# Reshaping a minibinder against a pRiA4b Orf3-like protein

The target was a plasmid pRiA4b Orf3-like domain-containing protein from Pseudomonadaceae, and the sequence used may be a single domain of it.

Target sequence: MATTPSMYVLHVQLAPLVVLPPVWRRLAVTGDCSLRRLHHFIQAAFGWESRHLHEFSNGIDHYLPPDPDIGLPEAGTADDRRVKVRHALKAGDRMQYIYDFGDEWLHVIAVETNQPCEITGAWCELLDGAGACPPEDVGGPHGYMAFLQSIHSPTSPAGREALEWAGGPFDPELFDLRAAKAAVQRVCNNQWG

The starting design was a helical minibinder of 90 residues: SEEVEKQAEQLEKALSLFLPASEKILSQVREFRELVKEKGGPAGVSFTETRKFRRDVSSSMDKKPFLAYKIARIVKALFVAIEEAIARGE

Structure prediction before any mutation:
């Protein structure tokens, strides 16, 4: 048998971002998942809204959605629907996932384990995590730090404006694991990617 | 601030190479530069106005992935320059 099913445990963390707690998620994904499916699992695990472009990179290769009119942007790029986790990641590897080229939310993906499993095909589960996802469109790491500073004084004019923009109270330490697990399972069951 | 102006000029030059595809983003950058002048510098622009600018540019980039990939680093440089100028009160 040329390929044995495998389960990857991935640690995915926003970086560089110095907040407490750090914003991270731990995912179990099968090696058969495409990187496009992994993108959707990461979006669900963090609570991103899937409104912006993304790419994966190992520093040499780049995996991303092709432009619908032009295609791939340059040599060294590939369609992330055609690349599987087991082909892009080896045990001990790290990979970058950038969401939103304007805000440039960098996620460092680290392979914690890679072990044989009985599950064939694409499957994912969120195992653990910490830290609230930054608000969509807040302005990347720099904008988020400014946002957090503003809401530190929530009754100030700047704090009120920031919270109104965010749609209500925001707690950077809040992470609802149960809700995030459910979100990831919905993506898994719907076979997005 | 001088750094914001420098980065905005660099972005406009890059966007000009991709006309007509870049036309919307180019107008967004020019409009923001005028807002900064009206407010007496980047620090005079409100949180909401700055976020609207970033959202508008990012939304336009999302519709044109090839362009977005080519200009992403330059857009980032402008956005960082704006945030840094605001932090310094410029």
């Amino acid at each position: 048998m040329a390929t044995t099913p495998s389960m990857y445990v991935l640690h995915v963390q926003l970086a560089p971002l110095v907040v407490l707690p750090p914003v991270w998620r731990r995912l179990a994904v099968t090696g058969d998942c495409s990187l496009r499916r992994l993108h959707h699992f990461i979006q669900a695990a963090f609570g991103w809204e899937s409104r912006h472009l993304h790419e994966f990179s190992n520093g040499i290769d780049h995996y991303l959605p092709p432009d619908p009119d032009i295609g791939l942007p340059e040599a060294g790029t590939a369609d992330d629907r055609r690349v599987k986790v087991r082909h892009a990641l080896k045990a001990g590897d790290r990979m970058q996932y950038i969401y939103d080229f304007g805000d440039e939310w960098l996620h460092v993906i680290a392979v914690e384990t890679n072990q044989p499993c009985e599950i064939t095909g694409a499957w994912c589960e969120l195992l653990d995590g910490a830290g609230a996802c930054p608000p969509e469109d807040v302005g990347g790491p720099h904008g988020y730090m400014a946002f957090l500073q503003s809401i530190h004084s929530p009754t100030s004019p700047a704090g009120r404006e920031a919270l109104e923009w965010a749609g209500g109270p925001f707690d950077p330490e809040l992470f609802d694991l149960r809700a995030a697990k459910a979100a990831v399972q919905r993506v898994c069951n719907n076979q997005w990617g | 601030s001088e750094e914001v102006e420098k980065q905005a000029e660099q972005l406009e030059k890059a966007l000009s190479l991709f006309l007509p595809a870049s036309e919307k983003i180019l107008s967004q950058v020019r409009e923001f530069r005028e807002l900064v002048k009206e407010k007496g510098g980047p620090a005079g622009v409100s949180f909401t106005e700055t976020r609207k600018f970033r959202r508008d540019v990012s939304s336009s980039m999302d519709k044109k992935p090839f362009l977005a990939y080519k200009i992403a680093r330059i857009v980032k440089a402008l956005f960082v320059a704006i945030e840094e100028a605001i932090a310094r009160g410029e």

The site was built largely from loops. Target L53, P68, I70, P73 and F101 offered nonpolar surfaces among the acidic D67, E74, D103 and E104, while target helices contributed H142, F147, E161 and W165. The binder met this site with its third and fourth helices.

All structures here were predicted, and every statement about binding was inferred from them without any measurement. Each mutant was compared with the parent, meaning the best design up to that point.

## 1. F66G/Y69R

Both substitutions replaced aromatic residues in binder helix 4. F66 lay against target D67, I70 and P73, with a hydrogen bond from its backbone to D67, while Y69 rested on target L64, P73 and E74.

Predicted binding was weaker, and the mutant could not be placed reliably on the target. Lost ring contacts or glycine's tendency to loosen a helix might have been responsible, but the two substitutions could not be judged separately. The starting design remained the parent.

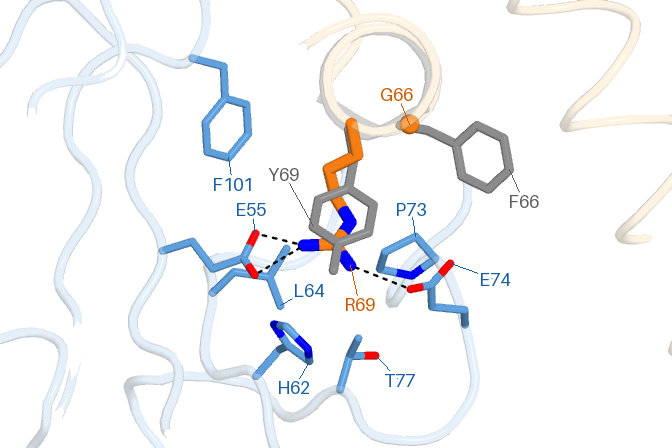
F66G/Y69R near target L64, P73 and E74, with old side chains in gray, new ones in orange and target residues in blue. Each close-up shows one of several predicted models, with close polar atoms joined by dashes; the description keeps to bonds found in a majority of the models.

## 2. R54L

In binder helix 3, R54 formed a salt bridge with target D103. It also touched target G139 and hydrogen-bonded to its backbone.

With leucine, the modelled interaction got stronger. L54 only grazed G139, but binder S58 gained a hydrogen bond to target D100, and binder E83 reached target G143. Charged groups pay a price for shedding water, so the arginine's bonds may have been worth less than they appeared, and its removal may have let the helices settle differently. R54L was carried forward.

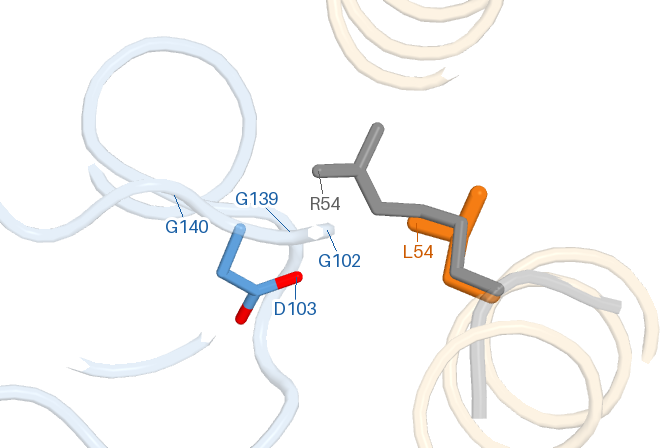
R54L beside target G102, D103, G139 and G140.

## 3. F79R

Binder F79, in helix 4, laid its ring over target G102. This mutant exchanged the ring for a long, positively charged side chain.

The substitution was predicted to diminish binding greatly, and no dependable model of the complex emerged. Glycine leaves its backbone open for a flat ring to cover. Arginine probably made a poor cover, even with acidic target residues nearby, and it was not kept.

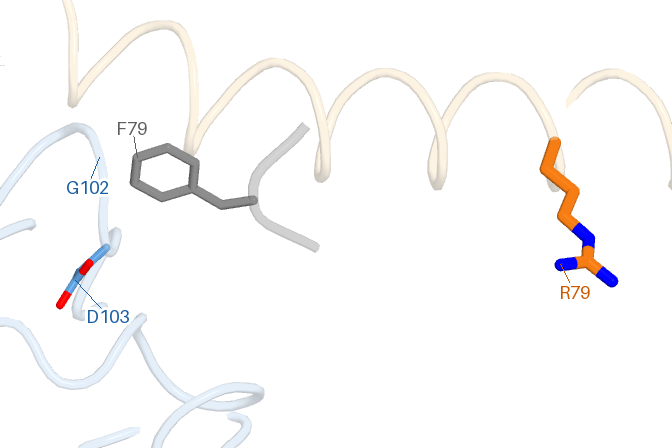
F79R by target G102 and D103, with the mutant overlaid on the parent's pose.

## 4. F66H/F79I

This mutant changed two phenylalanines of binder helix 4: F66, which contacted target D67, I70 and P73, and F79, which covered target G102.

Predicted binding was much weaker, and the binder's position was too uncertain to read new contacts. Isoleucine is nonpolar but branched, so the result fitted the idea that position 79 needed a flat ring. The histidine could also have contributed. Neither substitution was retained.

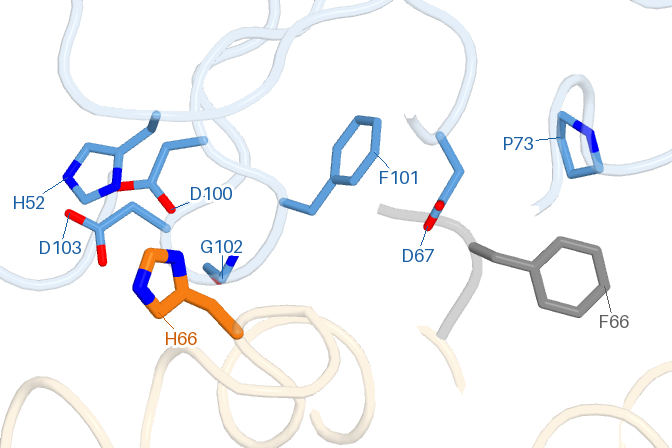
F66H, overlaid on the parent's pose, with target residues including H52, D67, P73 and F101.

## 5. R55K/M61Y

In binder helix 3, R55 lay against target D137 and formed a salt bridge with it, and M61 touched the ring of target F101.

The modelled interaction got much weaker. K55 still touched D137 but lacked the salt bridge and sat near the like charge of the target's R51. Y61 traded the F101 contact for a hydrogen bond to the backbone of target G102. Although binder F79 gained contact with target G139, binder S58 and K70 lost hydrogen bonds to target D100 and P73, respectively, and binder Y69 left target L64.

Such scattered losses suggested that the shorter lysine, the bulkier tyrosine or both had shifted the binder. The parent was kept.

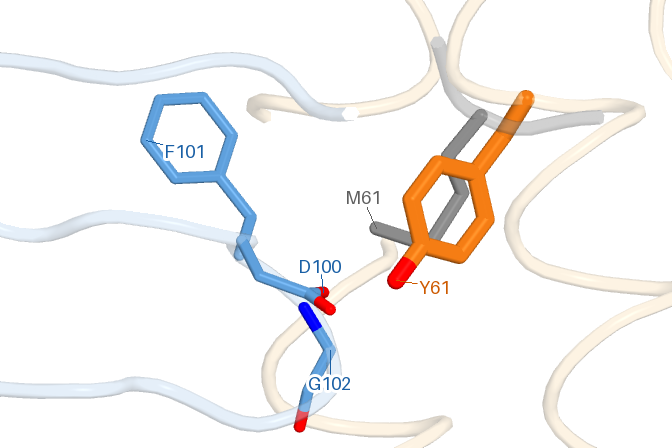
M61Y next to target D100, F101 and G102.

## 6. V80G

Binder V80, in helix 4, leaned on target H142. Glycine removed its side chain altogether.

Predicted binding became far weaker, with no trustworthy placement of the binder. The substitution probably cost both a nonpolar contact and some rigidity in the helix that presented neighbouring F79. Valine stayed.

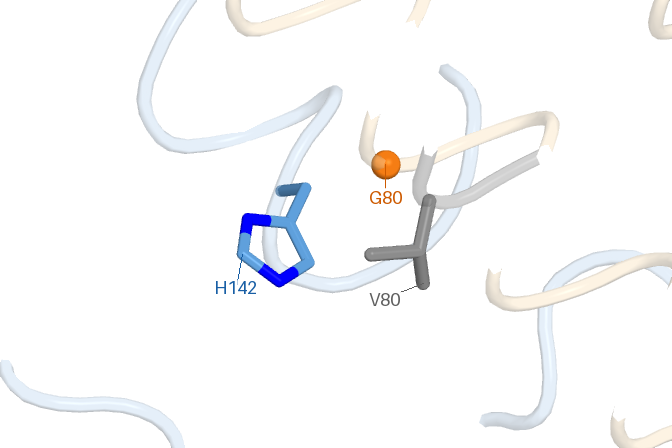
V80G opposite target H142.

## 7. S46D

S46 sat in the binder loop leading into helix 3, in only marginal contact with target E161.

Aspartate was predicted to diminish binding sharply, and the bound arrangement was left uncertain. One plausible cause was repulsion from E161, which also served as the hydrogen-bond partner of binder T48. Even a peripheral position can matter when its charge changes. The substitution was dropped.

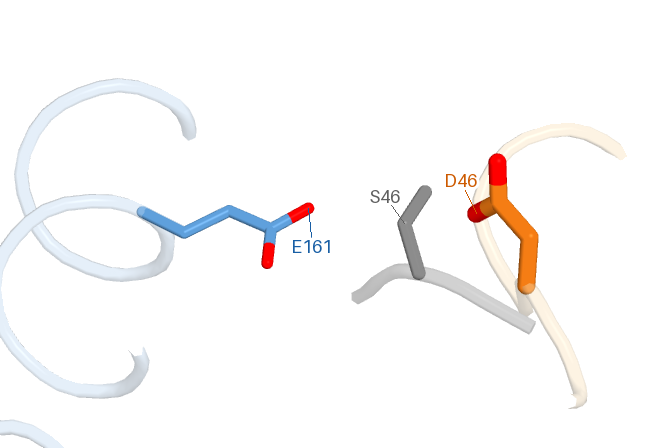
S46D near target E161, with the mutant superimposed on the parent's pose.

## 8. F66A/A72R

Here one side chain of binder helix 4 shrank and another grew. F66 had contacted target D67, I70 and P73, and A72 had touched target F101.

Predicted binding was stronger. A66 gave up P73 but kept the other contacts, including its backbone hydrogen bond to D67. R72 stayed against F101 and formed a salt bridge with target E55. Elsewhere, binder F18 reached target I70 and binder K64 paired with target D67. Against these gains, binder Y69 and K70 lost hydrogen bonds to target E74 and P73, respectively, and binder R55 came near the target's positive R51.

Arginine plausibly suited position 72 because its hydrocarbon stem could lie along a ring while its tip reached an acid. Neither substitution was tested alone, so the credit belonged to the pair, and both entered the parent.

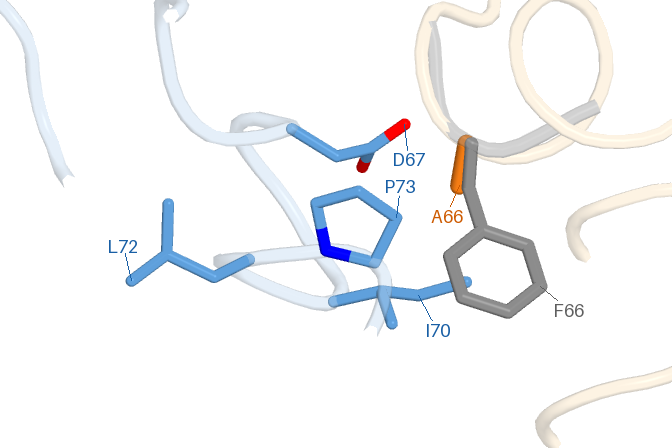
F66A among target D67, I70, L72 and P73.

## 9. A21E

A21 lay in binder helix 2 and made no persistent contact with the target.

With glutamate, the modelled interaction got far weaker. E21 made no persistent contact either, and the salt bridge from binder K64 to target D67 disappeared. The contacts did little to explain so large an effect, though a larger, charged residue may have disturbed the binder's own helix packing. Alanine was retained.

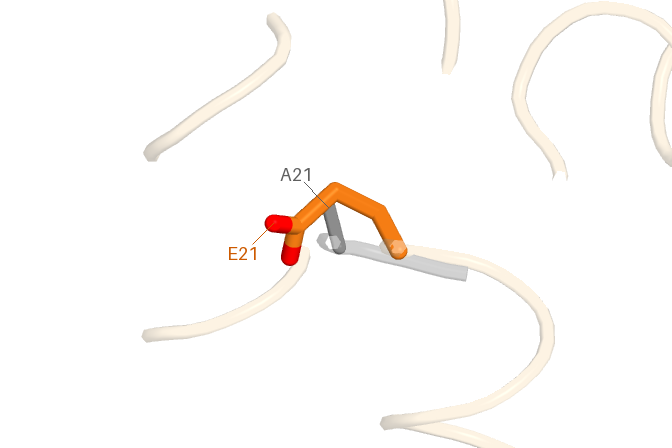
A21E in the binder, with no target residue near enough to show.

## 10. A14V

Binder A14, in helix 1, also had no lasting contact with the target. Valine added a little nonpolar bulk.

This substitution was predicted to boost binding greatly. V14 remained apart from the target, while binder F18 lost its contact with target I70 and binder K64 lost salt bridges to target D67 and D69. The contacts therefore did not explain the gain. Valine may have filled space within the binder and steadied its interface helices. The result also argued against blaming the previous mutant's outcome on the K64 bridge alone. A14V joined the parent.

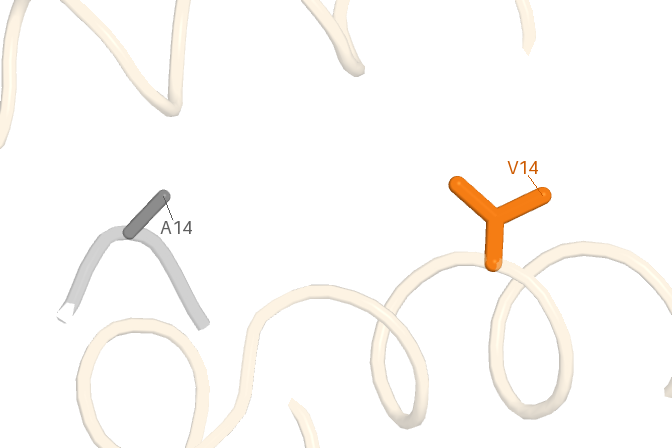
A14V, with the previous binder overlaid on the new pose and no target residue near enough to show.

## 11. P65F

Binder P65, near the start of helix 4, nestled against target L53, D67 and P68.

Predicted binding was much weaker with phenylalanine, and the complex could not be modelled with confidence. Proline is compact and well suited to a helix's first turn, so a large ring may have crowded the target loops or altered the local backbone. Proline was kept.

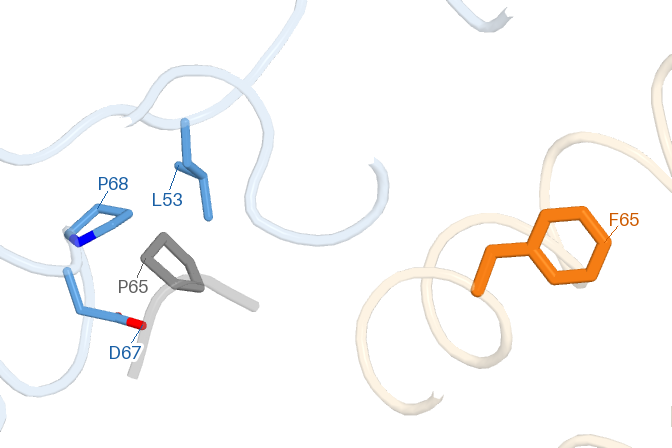
P65F, superimposed on the parent's pose, beside target L53, D67 and P68.

## 12. E84T

Toward the far end of binder helix 4, E84 rested against target H142.

Threonine left predicted binding essentially unchanged. The shorter side chain only brushed H142, which suggested that the original contact had contributed little, perhaps because binder V80 and E83 also met that histidine. The parent kept E84.

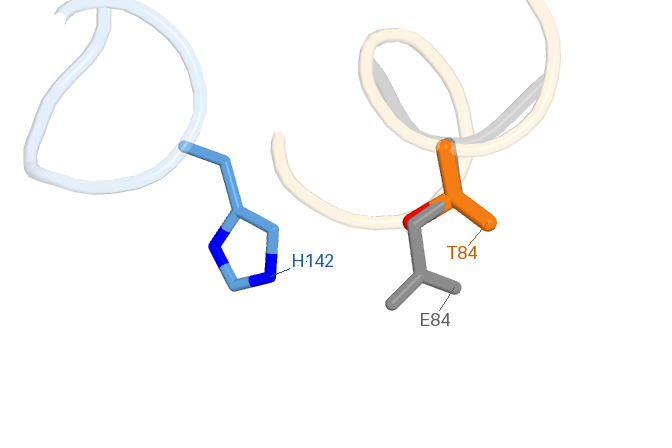
E84T alongside target H142.

## 13. K70L

Binder K70, in helix 4, formed a salt bridge with target E74 and a hydrogen bond to the backbone of target P73.

The modelled interaction stayed about as strong. L70 made neither bond and scarcely reached E74, but binder Y69 gained a hydrogen bond to E74 and a contact with target F101. The tyrosine may have compensated, or the lysine's bonds may have offered little net benefit. The substitution was not adopted.

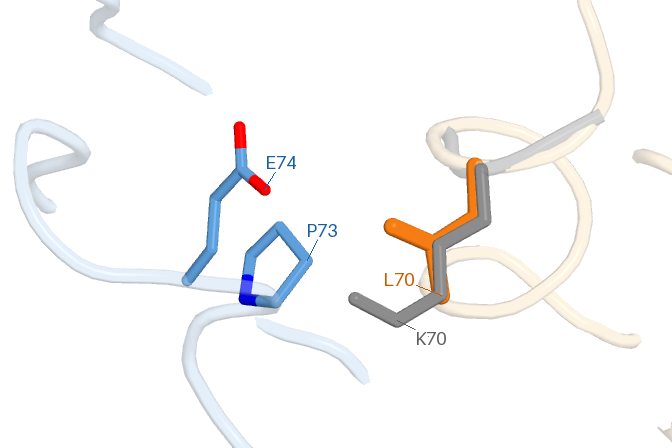
K70L by target P73 and E74.

## 14. Y69I

In binder helix 4, Y69 spanned target L64, P73 and E74. This time it was changed alone.

Isoleucine was predicted to diminish binding. I69 kept L64 and P73 and touched target F101, but it no longer reached E74, and binder K70 lost its salt bridge to that residue. Because K70L had shed the same bridge without evident cost, the likelier cause was the loss of tyrosine's broad ring and polar tip. That reading also fitted the first mutant, which contained Y69R. Tyrosine stayed.

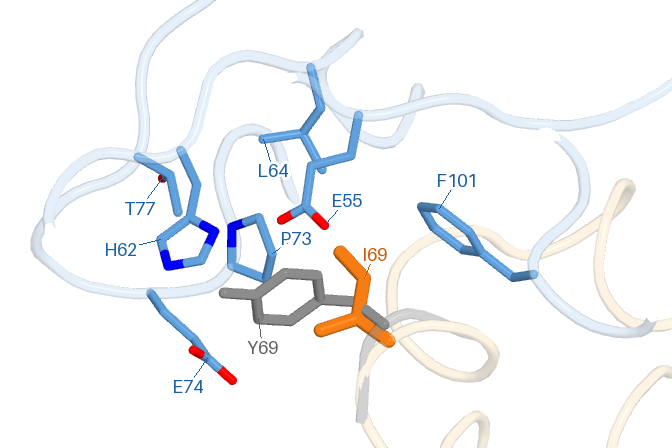
Y69I amid target residues including L64, P73, E74 and F101.

## 15. A66H/K76G

In binder helix 4, A66 touched target D67 and I70, with a backbone hydrogen bond to D67. K76 lay along target E104 and formed a salt bridge with it.

Predicted binding was far weaker. H66 contacted target I70 and P73 and hydrogen-bonded to the backbone of target G71, but lost D67. G76 had no stable target contact, while binder Y69 gained a hydrogen bond to target E74. Losing the hold on D67, losing E104 or placing glycine within the helix could each have mattered. Both substitutions were discarded.

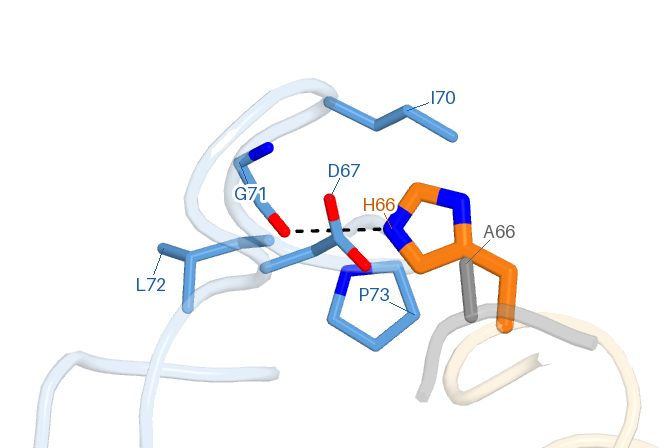
A66H near target D67, I70, G71 and P73.

## What the target wanted from a binder

The best design was A14V/R54L/F66A/A72R. Its predicted binding was far stronger than that of the starting design, and its interface was modelled with confidence.

Final sequence: SEEVEKQAEQLEKVLSLFLPASEKILSQVREFRELVKEKGGPAGVSFTETRKFLRDVSSSMDKKPALAYKIRRIVKALFVAIEEAIARGE

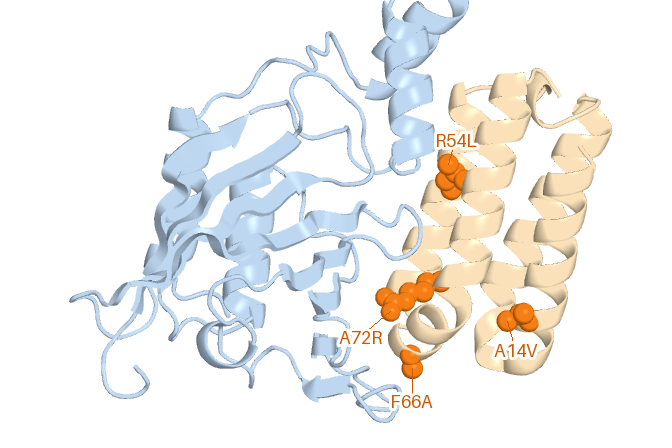
The final complex, with the target in pale blue, the binder in pale orange and the side chains of A14V/R54L/F66A/A72R as orange spheres.

Along binder helix 3, F47 lay against target F147, A162 and W165, and T48 hydrogen-bonded to target E161. Binder R51 engaged target V138 and W165, and binder D62 bonded to target H52 and L53. These positions were never varied, so their importance rested on modelled contacts alone. The predictions favored leucine over arginine at binder position 54. They also favored keeping R55 by target D137 and M61 by target F101, although those were tested only together.

Along helix 4, the predictions favored compact proline at 65, tyrosine at 69, a flat ring at 79 over target G102, and valine at 80 against target H142. They favored small alanine at 66 in combination with arginine at 72, which reached target E55. Lysine at 76 complemented target E104, but its contribution was not isolated. Binder positions 70 and 84 tolerated the substitutions tried. Away from the interface, the somewhat larger nonpolar valine was strongly favored at binder position 14.

The predictions disfavored acidic residues at binder positions 21 and 46, a bulky ring at 65, isoleucine at 69 and arginine at 79. Every mutant that put glycine into helix 4 or histidine at 66 also had weaker predicted binding, though most carried a second substitution. Overall, the models appeared to favor close shape matching on well-supported helices, and the presence of a salt bridge was not enough to show that a residue should be kept.